# Substitutions in a nanobody against 6-phospho-beta-glucosidase

The target, a bacterial 6-phospho-beta-glucosidase: MSQKLKVVTIGGGSSYTPELLEGFIKRYHELPVSELWLVDVEGGKAKLDIIFDLCQRMIDNAGVPMKLYKTLDRREALKDADFVTTQLRVGQLPARELDERIH

The starting nanobody, numbered sequentially along its chain: EVQLVESGGGLVQPGGSLRLSCAASGGSFSLYIIGWFRQAPGKEREFVAAINTKLNVPAYADSVKGRFTISADNSKNTAYLQMNSLKPEDTAVYYCAKDLDEDEYDWGQGTLVTVSS

Every structure and binding effect described here is computed rather than measured.

1. Is the V57W mutant predicted to bind less well than the starting design, the first running best? Yes, far less well. Binder Val57, in CDR2, rests against target Leu54, Arg57 and Met58, whereas the mutant cannot be placed reliably. Tryptophan is probably too bulky for this helical surface.

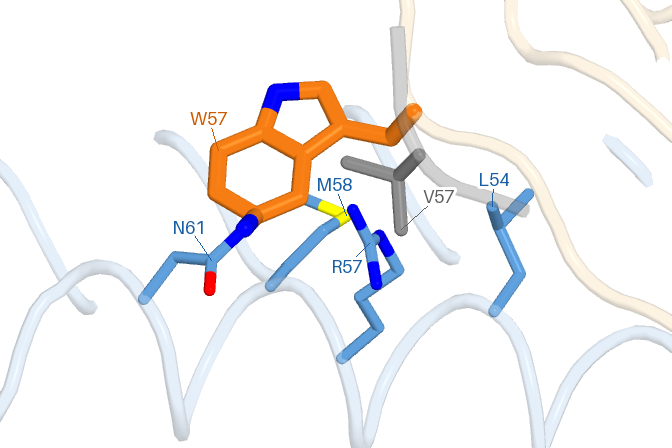
V57W beside target Leu54, Arg57 and Met58, with the old side chain gray, the new one orange and target residues blue. These views use one predicted model apiece and draw its polar contacts as dashes; only those that persist from model to model count as bonds in the text.

2. Before ordering the L55S, P58T, L100I mutant, should one expect better or worse binding than the running best? Far worse. Binder Leu55 originally touches target Glu22 and Met58, Pro58 makes a backbone hydrogen bond to target Arg57, and Leu100 meets target Lys47 and Ile50. No dependable complex emerges afterward, and no single substitution can be blamed.

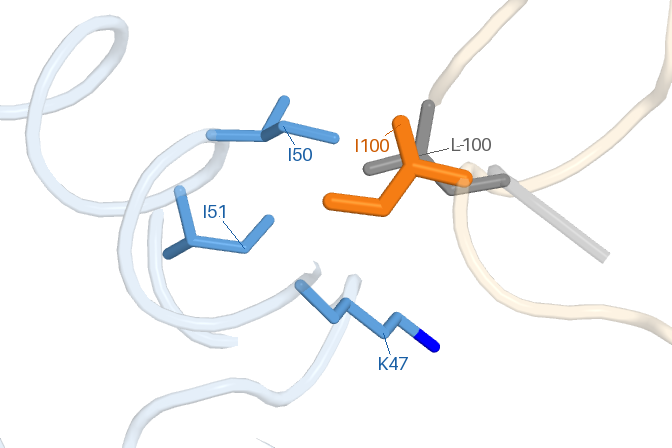
L100I, overlaid on the earlier pose, near target Lys47, Ile50 and Ile51.

3. Following K54N and L55D, how does predicted binding compare with the running best? It is worse. Binder Lys54 forms salt bridges with target Glu19 and Glu22, and Leu55 lies against target Glu22 and Met58. The mutant's placement is uncertain, but removing a positive charge and adding a negative one beside two glutamates plausibly causes repulsion.

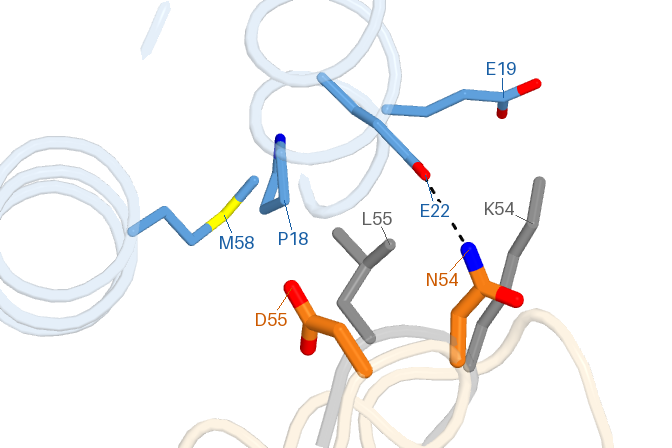
K54N and L55D near target Pro18, Glu19, Glu22 and Met58.

4. What does P58R do to predicted affinity? It raises it, and the substitution is kept. Binder Arg58 only grazes target Leu54 and Arg57, giving up proline's packing and backbone hydrogen bond. In CDR3, however, Asp99 gains a backbone hydrogen bond and Glu102 a salt bridge, both to target Lys47, so the benefit may be indirect.

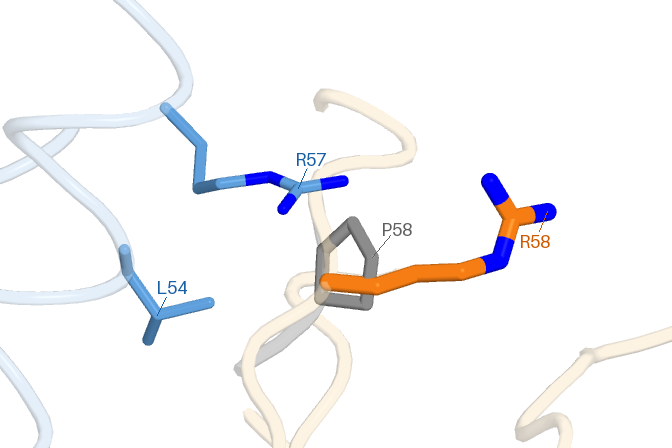
P58R beside target Leu54 and Arg57.

5. Would V57T, L100P and D103N leave modelled binding any different from the running best? Yes, much weaker. Binder Val57 and Leu100 both cover nonpolar target side chains, while Asp103 has no lasting partner. The mutant finds no convincing fit, perhaps because threonine adds polarity and proline constrains CDR3.

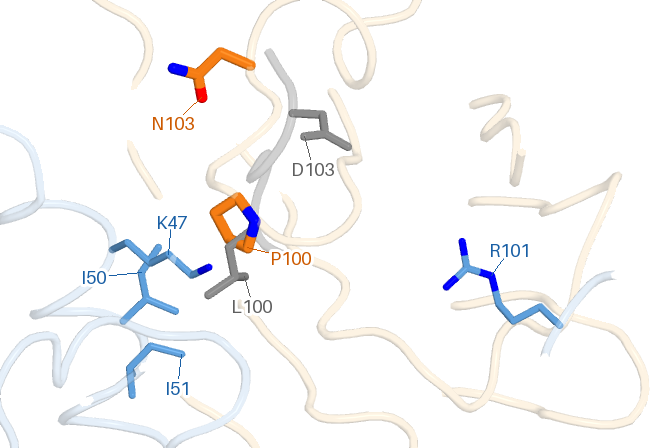
L100P and D103N with target Lys47, Ile50, Ile51 and Arg101.

6. Predicted gain, loss or no change from I33F, E102D and D103P? A large loss. Binder Ile33, in CDR1, sits against target Ser15 and Leu54, and Glu102 bonds to target Ser15 and Lys47. The new contacts cannot be assigned; a bulky ring, a shorter acid or a stiffer loop could each contribute.

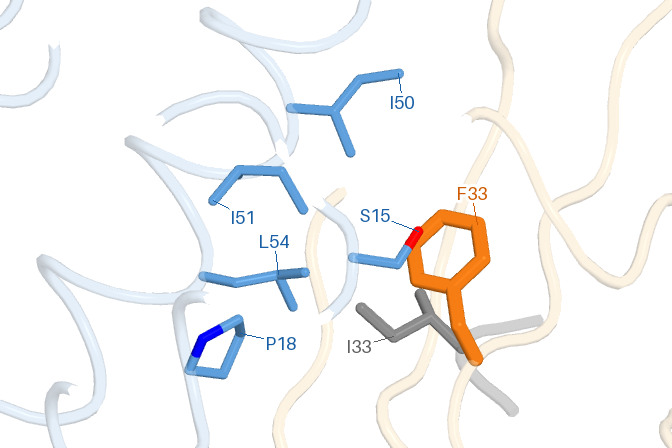
I33F among target Ser15, Pro18, Ile50 and Leu54.

7. Is the K54N, V57Q, L100Y mutant expected to bind less well than the running best? Yes, much less well. It removes the charge pairing binder Lys54 with target Glu19 and puts larger, more polar groups at two hydrophobic contacts. With no trustworthy pose, their effects cannot be separated.

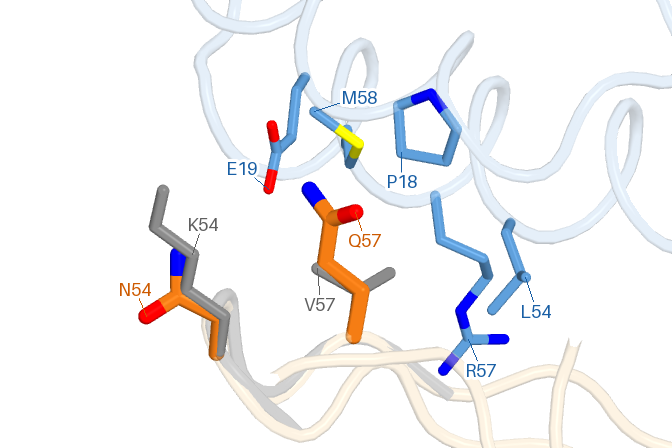
V57Q and K54N, overlaid on the earlier pose, near target Glu19, Leu54, Arg57 and Met58.

8. For someone considering I33P, L55Q and A59P, is the prediction better or worse binding? Worse, by a wide margin. Binder Ile33 and Ala59 both touch target Leu54, and Leu55 covers target Pro18, Glu22 and Met58. The mutant has no reliable placement; the prolines may distort the backbone, and glutamine offers less nonpolar surface.

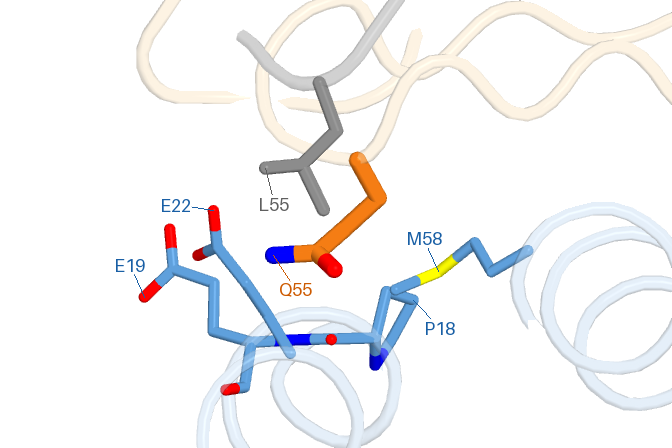
L55Q, overlaid on the earlier pose, near target Pro18, Glu22 and Met58.

9. Following L31G, N52D and K54R, how does the binder compare with the running best? It is predicted to bind better, and all three are carried forward. The salt bridge from binder position 54 moves from target Glu19 to Glu22. Position 31 still lacks a steady contact, and 52 still skims target Pro18 and Leu54. The bonds from binder Asp99 and Glu102 to target Lys47 disappear, so the contacts do not readily explain the gain.

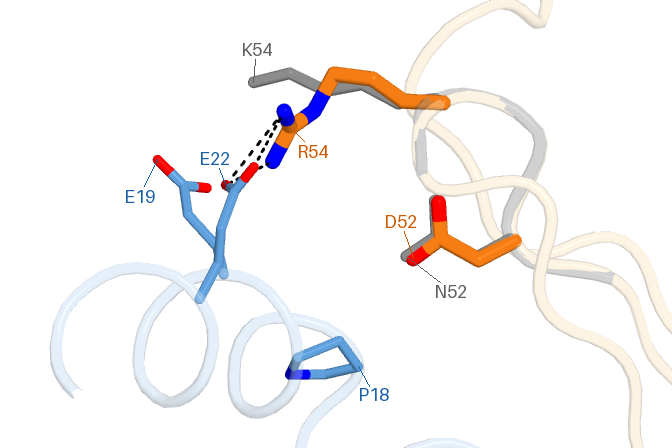
K54R and N52D near target Pro18, Glu19 and Glu22.

10. What does D99Y do to computed affinity? It lowers it. Binder Asp99 lies against target Ser15, whereas Tyr99 meets target Ile51 and the nanobody shifts. Binder Arg54 gains a salt bridge to target Glu19, which apparently does not compensate. The ring may not fit where aspartate sits.

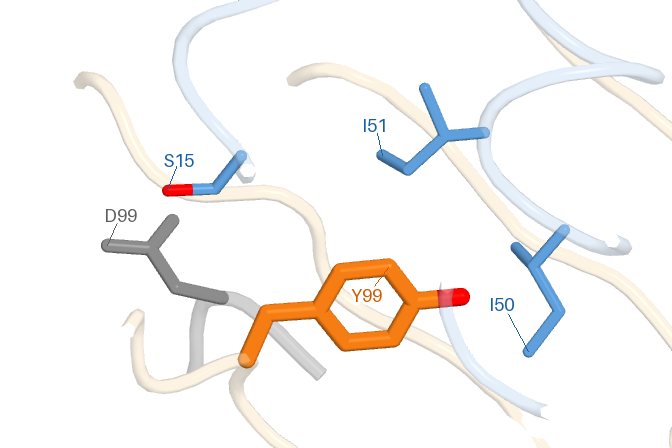
D99Y with target Ser15, Ile50 and Ile51.

11. Would E102L change predicted binding? No, essentially not, and the running best stands. Binder Glu102 hydrogen-bonds to target Ser15, while Leu102 merely brushes target Ala46. The nanobody repositions, bringing its Ile33 against target Pro18 and bonding its Asp99 backbone to target Lys47, which may offset the loss.

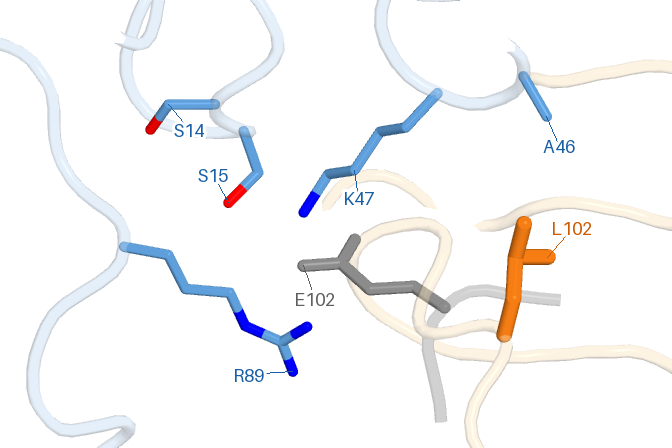
E102L near target Ser15, Ala46, Lys47 and Arg89.

12. Gain, loss or no change in modelled binding from D52T, V57I and D99R? A large loss. Binder Asp52 makes only glancing contact, but Val57 nestles against target Leu54, Arg57 and Met58, and Asp99 against target Ser15. No credible complex results, possibly because both closer contacts receive larger side chains.

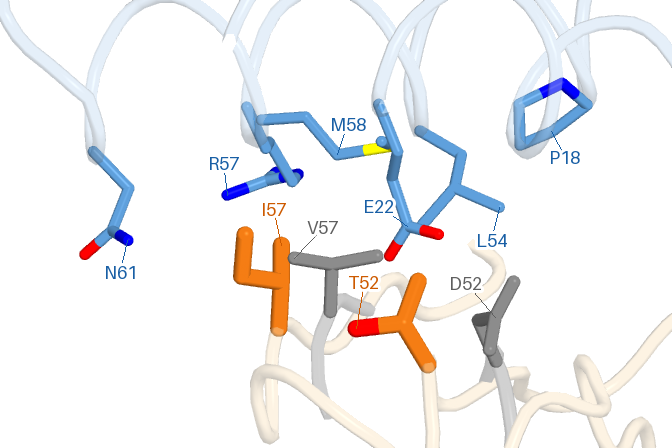
V57I and D52T near target Pro18, Leu54, Arg57 and Met58.

13. Is the D101E mutant predicted to bind less well than the running best? No, about as well, and it is not adopted. Either acid at binder position 101 scarcely reaches target Lys47, so extra length with the same charge seems to matter little.

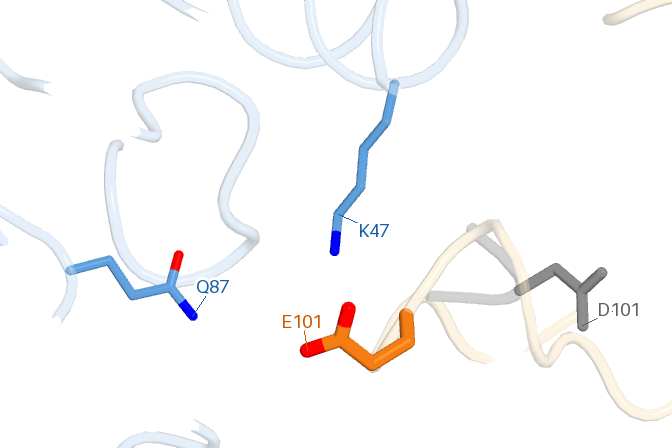
D101E near target Lys47 and Gln87, with the old binder overlaid on the new pose.

14. Before ordering the D101N, D103A mutant, should one expect better or worse binding? Better, and it becomes the running best. Binder position 101 loses its faint contact with target Lys47, and 103 still has no steady partner, but Glu102 regains its salt bridge to that lysine. Removing the flanking negative charges may help the glutamate settle there.

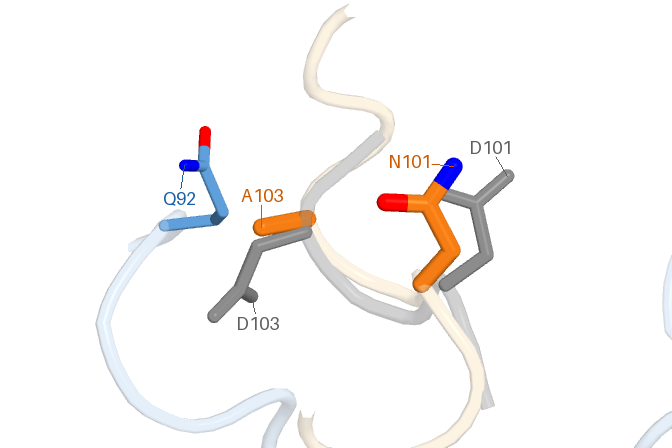
D101N and D103A with target Gln92.

15. Following D99Y in this new background, how does predicted binding compare with the running best? It is far worse. Binder Asp99 rests on target Ser15, and the tyrosine mutant now cannot be positioned with confidence. A second loss strengthens the inference that a large ring suits this site poorly.

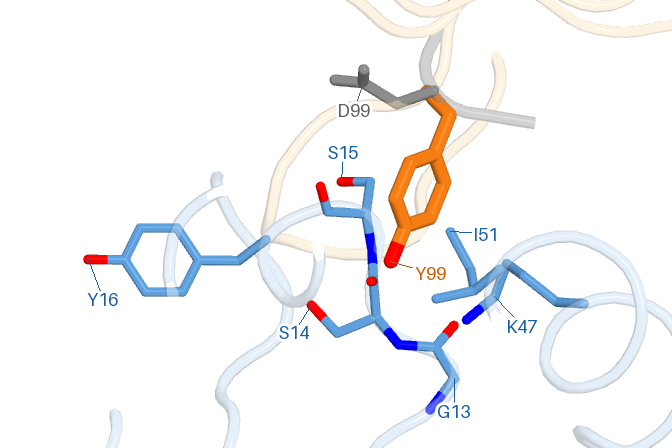
D99Y, overlaid on the earlier pose, near target Ser15, Lys47 and Ile51.

16. What do S30K, N101E and E102L do to expected affinity? They lower it. Binder positions 30 and 101 have no stable contacts before or after. Leu102 leans on target Ala46, replacing glutamate's bonds to target Ser15, Lys47 and Arg89. That exchange may cost something, but E102L alone is neutral in an earlier background, so the cause is unresolved.

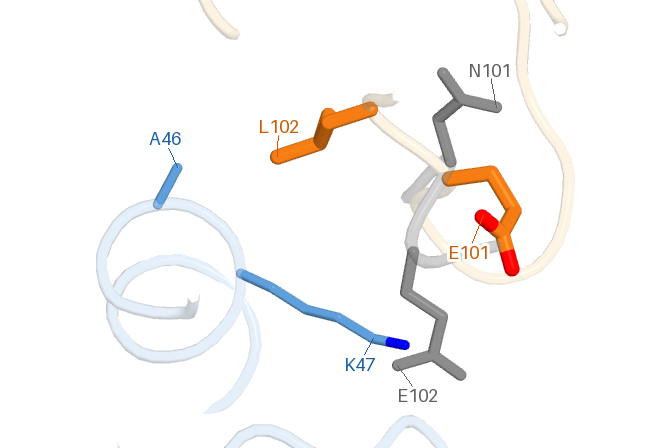
E102L and N101E near target Ala46 and Lys47, with the old binder overlaid on the new pose.

17. Would L55F, A59L and L100V leave predicted binding any different? Yes, far weaker. Binder Phe55 additionally reaches target Glu19, and Leu59 reaches target Ile50 and Asp53, but Val100 loses target Ile50 and Ile51. Binder Arg54 also loses its salt bridge, and Glu102 its hydrogen bonds to target Ser15. Added bulk apparently cannot replace these interactions.

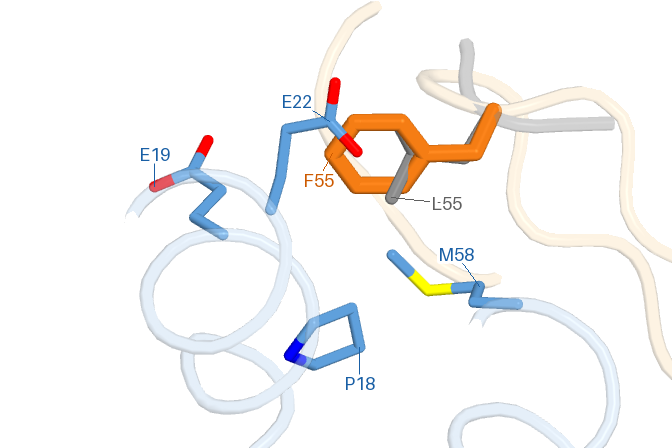
L55F beside target Pro18, Glu19, Glu22 and Met58.

18. Predicted gain, loss or no change from N101E alone? A loss. Neither side chain holds onto the target, yet neighbouring binder Glu102 loses its packing and hydrogen bonds with target Ser15. An acid at binder position 101 may unsettle the loop, consistent with aspartate and glutamate performing alike.

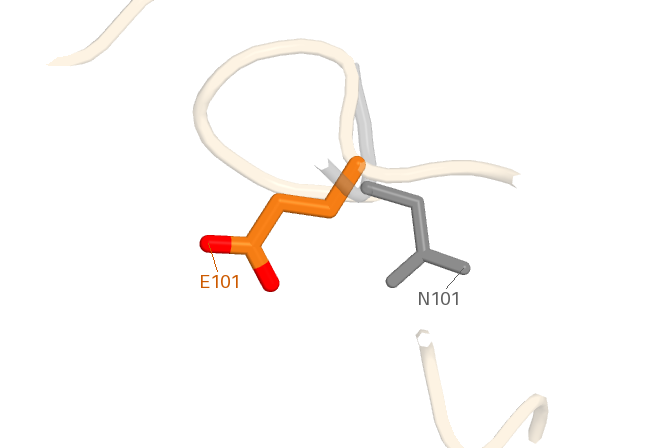
N101E, with the old binder overlaid on the new pose and no target residue near enough to draw.

19. Is the L100A, A103P, Y105N mutant expected to bind less well than the running best? Yes, far less well. Binder Ala100 loses leucine's contacts with target Lys47, Ile50 and Ile51, while positions 103 and 105 remain without steady partners. Binder Asn101 gains contacts around target Gly13, Ser15 and Lys47 as binder Glu102 loses several. Shortening the leucine is a likely contributor, though it is not tested alone.

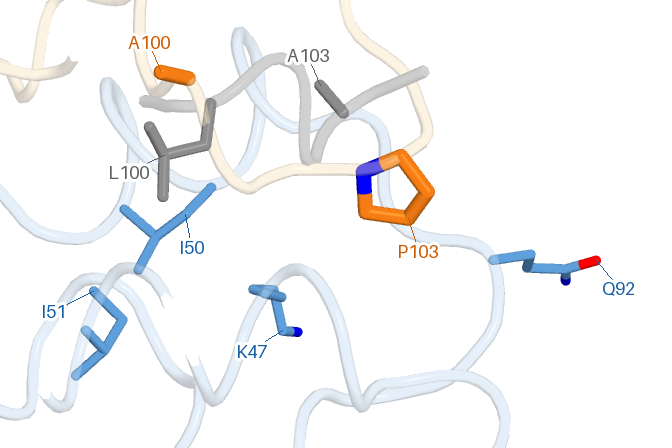
L100A and A103P with target Lys47, Ile50, Ile51 and Gln92.

The best design overall is mutant 14, carrying L31G, N52D, K54R, P58R, D101N and D103A. It is predicted to bind far better than the start, with a confidently modelled interface.

Its sequence: EVQLVESGGGLVQPGGSLRLSCAASGGSFSGYIIGWFRQAPGKEREFVAAIDTRLNVRAYADSVKGRFTISADNSKNTAYLQMNSLKPEDTAVYYCAKDLNEAEYDWGQGTLVTVSS

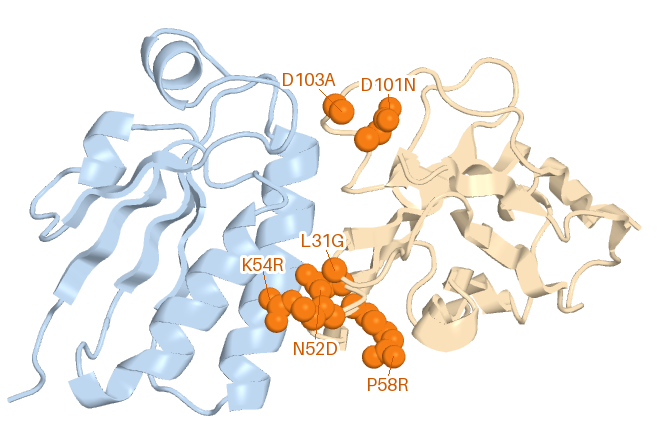
The final complex, with the target pale blue, the binder pale orange and side chains that differ from the start as orange spheres.

The predictions favor a binder that covers this target's helices with modestly sized aliphatic side chains. Binder Ile33, Val57 and Ala59 gather around target Leu54, and Leu55 covers target Pro18 and Met58. Binder Leu100 lies on target Lys47, Ile50 and Ile51, with framework Phe47 also meeting target Ile50.

Around that core, they favor a positive side chain at binder position 54, facing target Glu19 or Glu22, and a compact Asp99 against target Ser15. Binder Glu102 links target Ser15, Lys47 and Arg89, apparently best with uncharged neighbours, although leucine can replace it in one background. Arginine is preferred to proline at binder position 58 despite little direct contact.

The clearest things to avoid are tryptophan at binder position 57, tyrosine at 99 and an acid at 101. Every mutant altering Ile33, Leu55, Ala59 or Leu100 is also predicted to bind worse, though that evidence comes only from combined substitutions.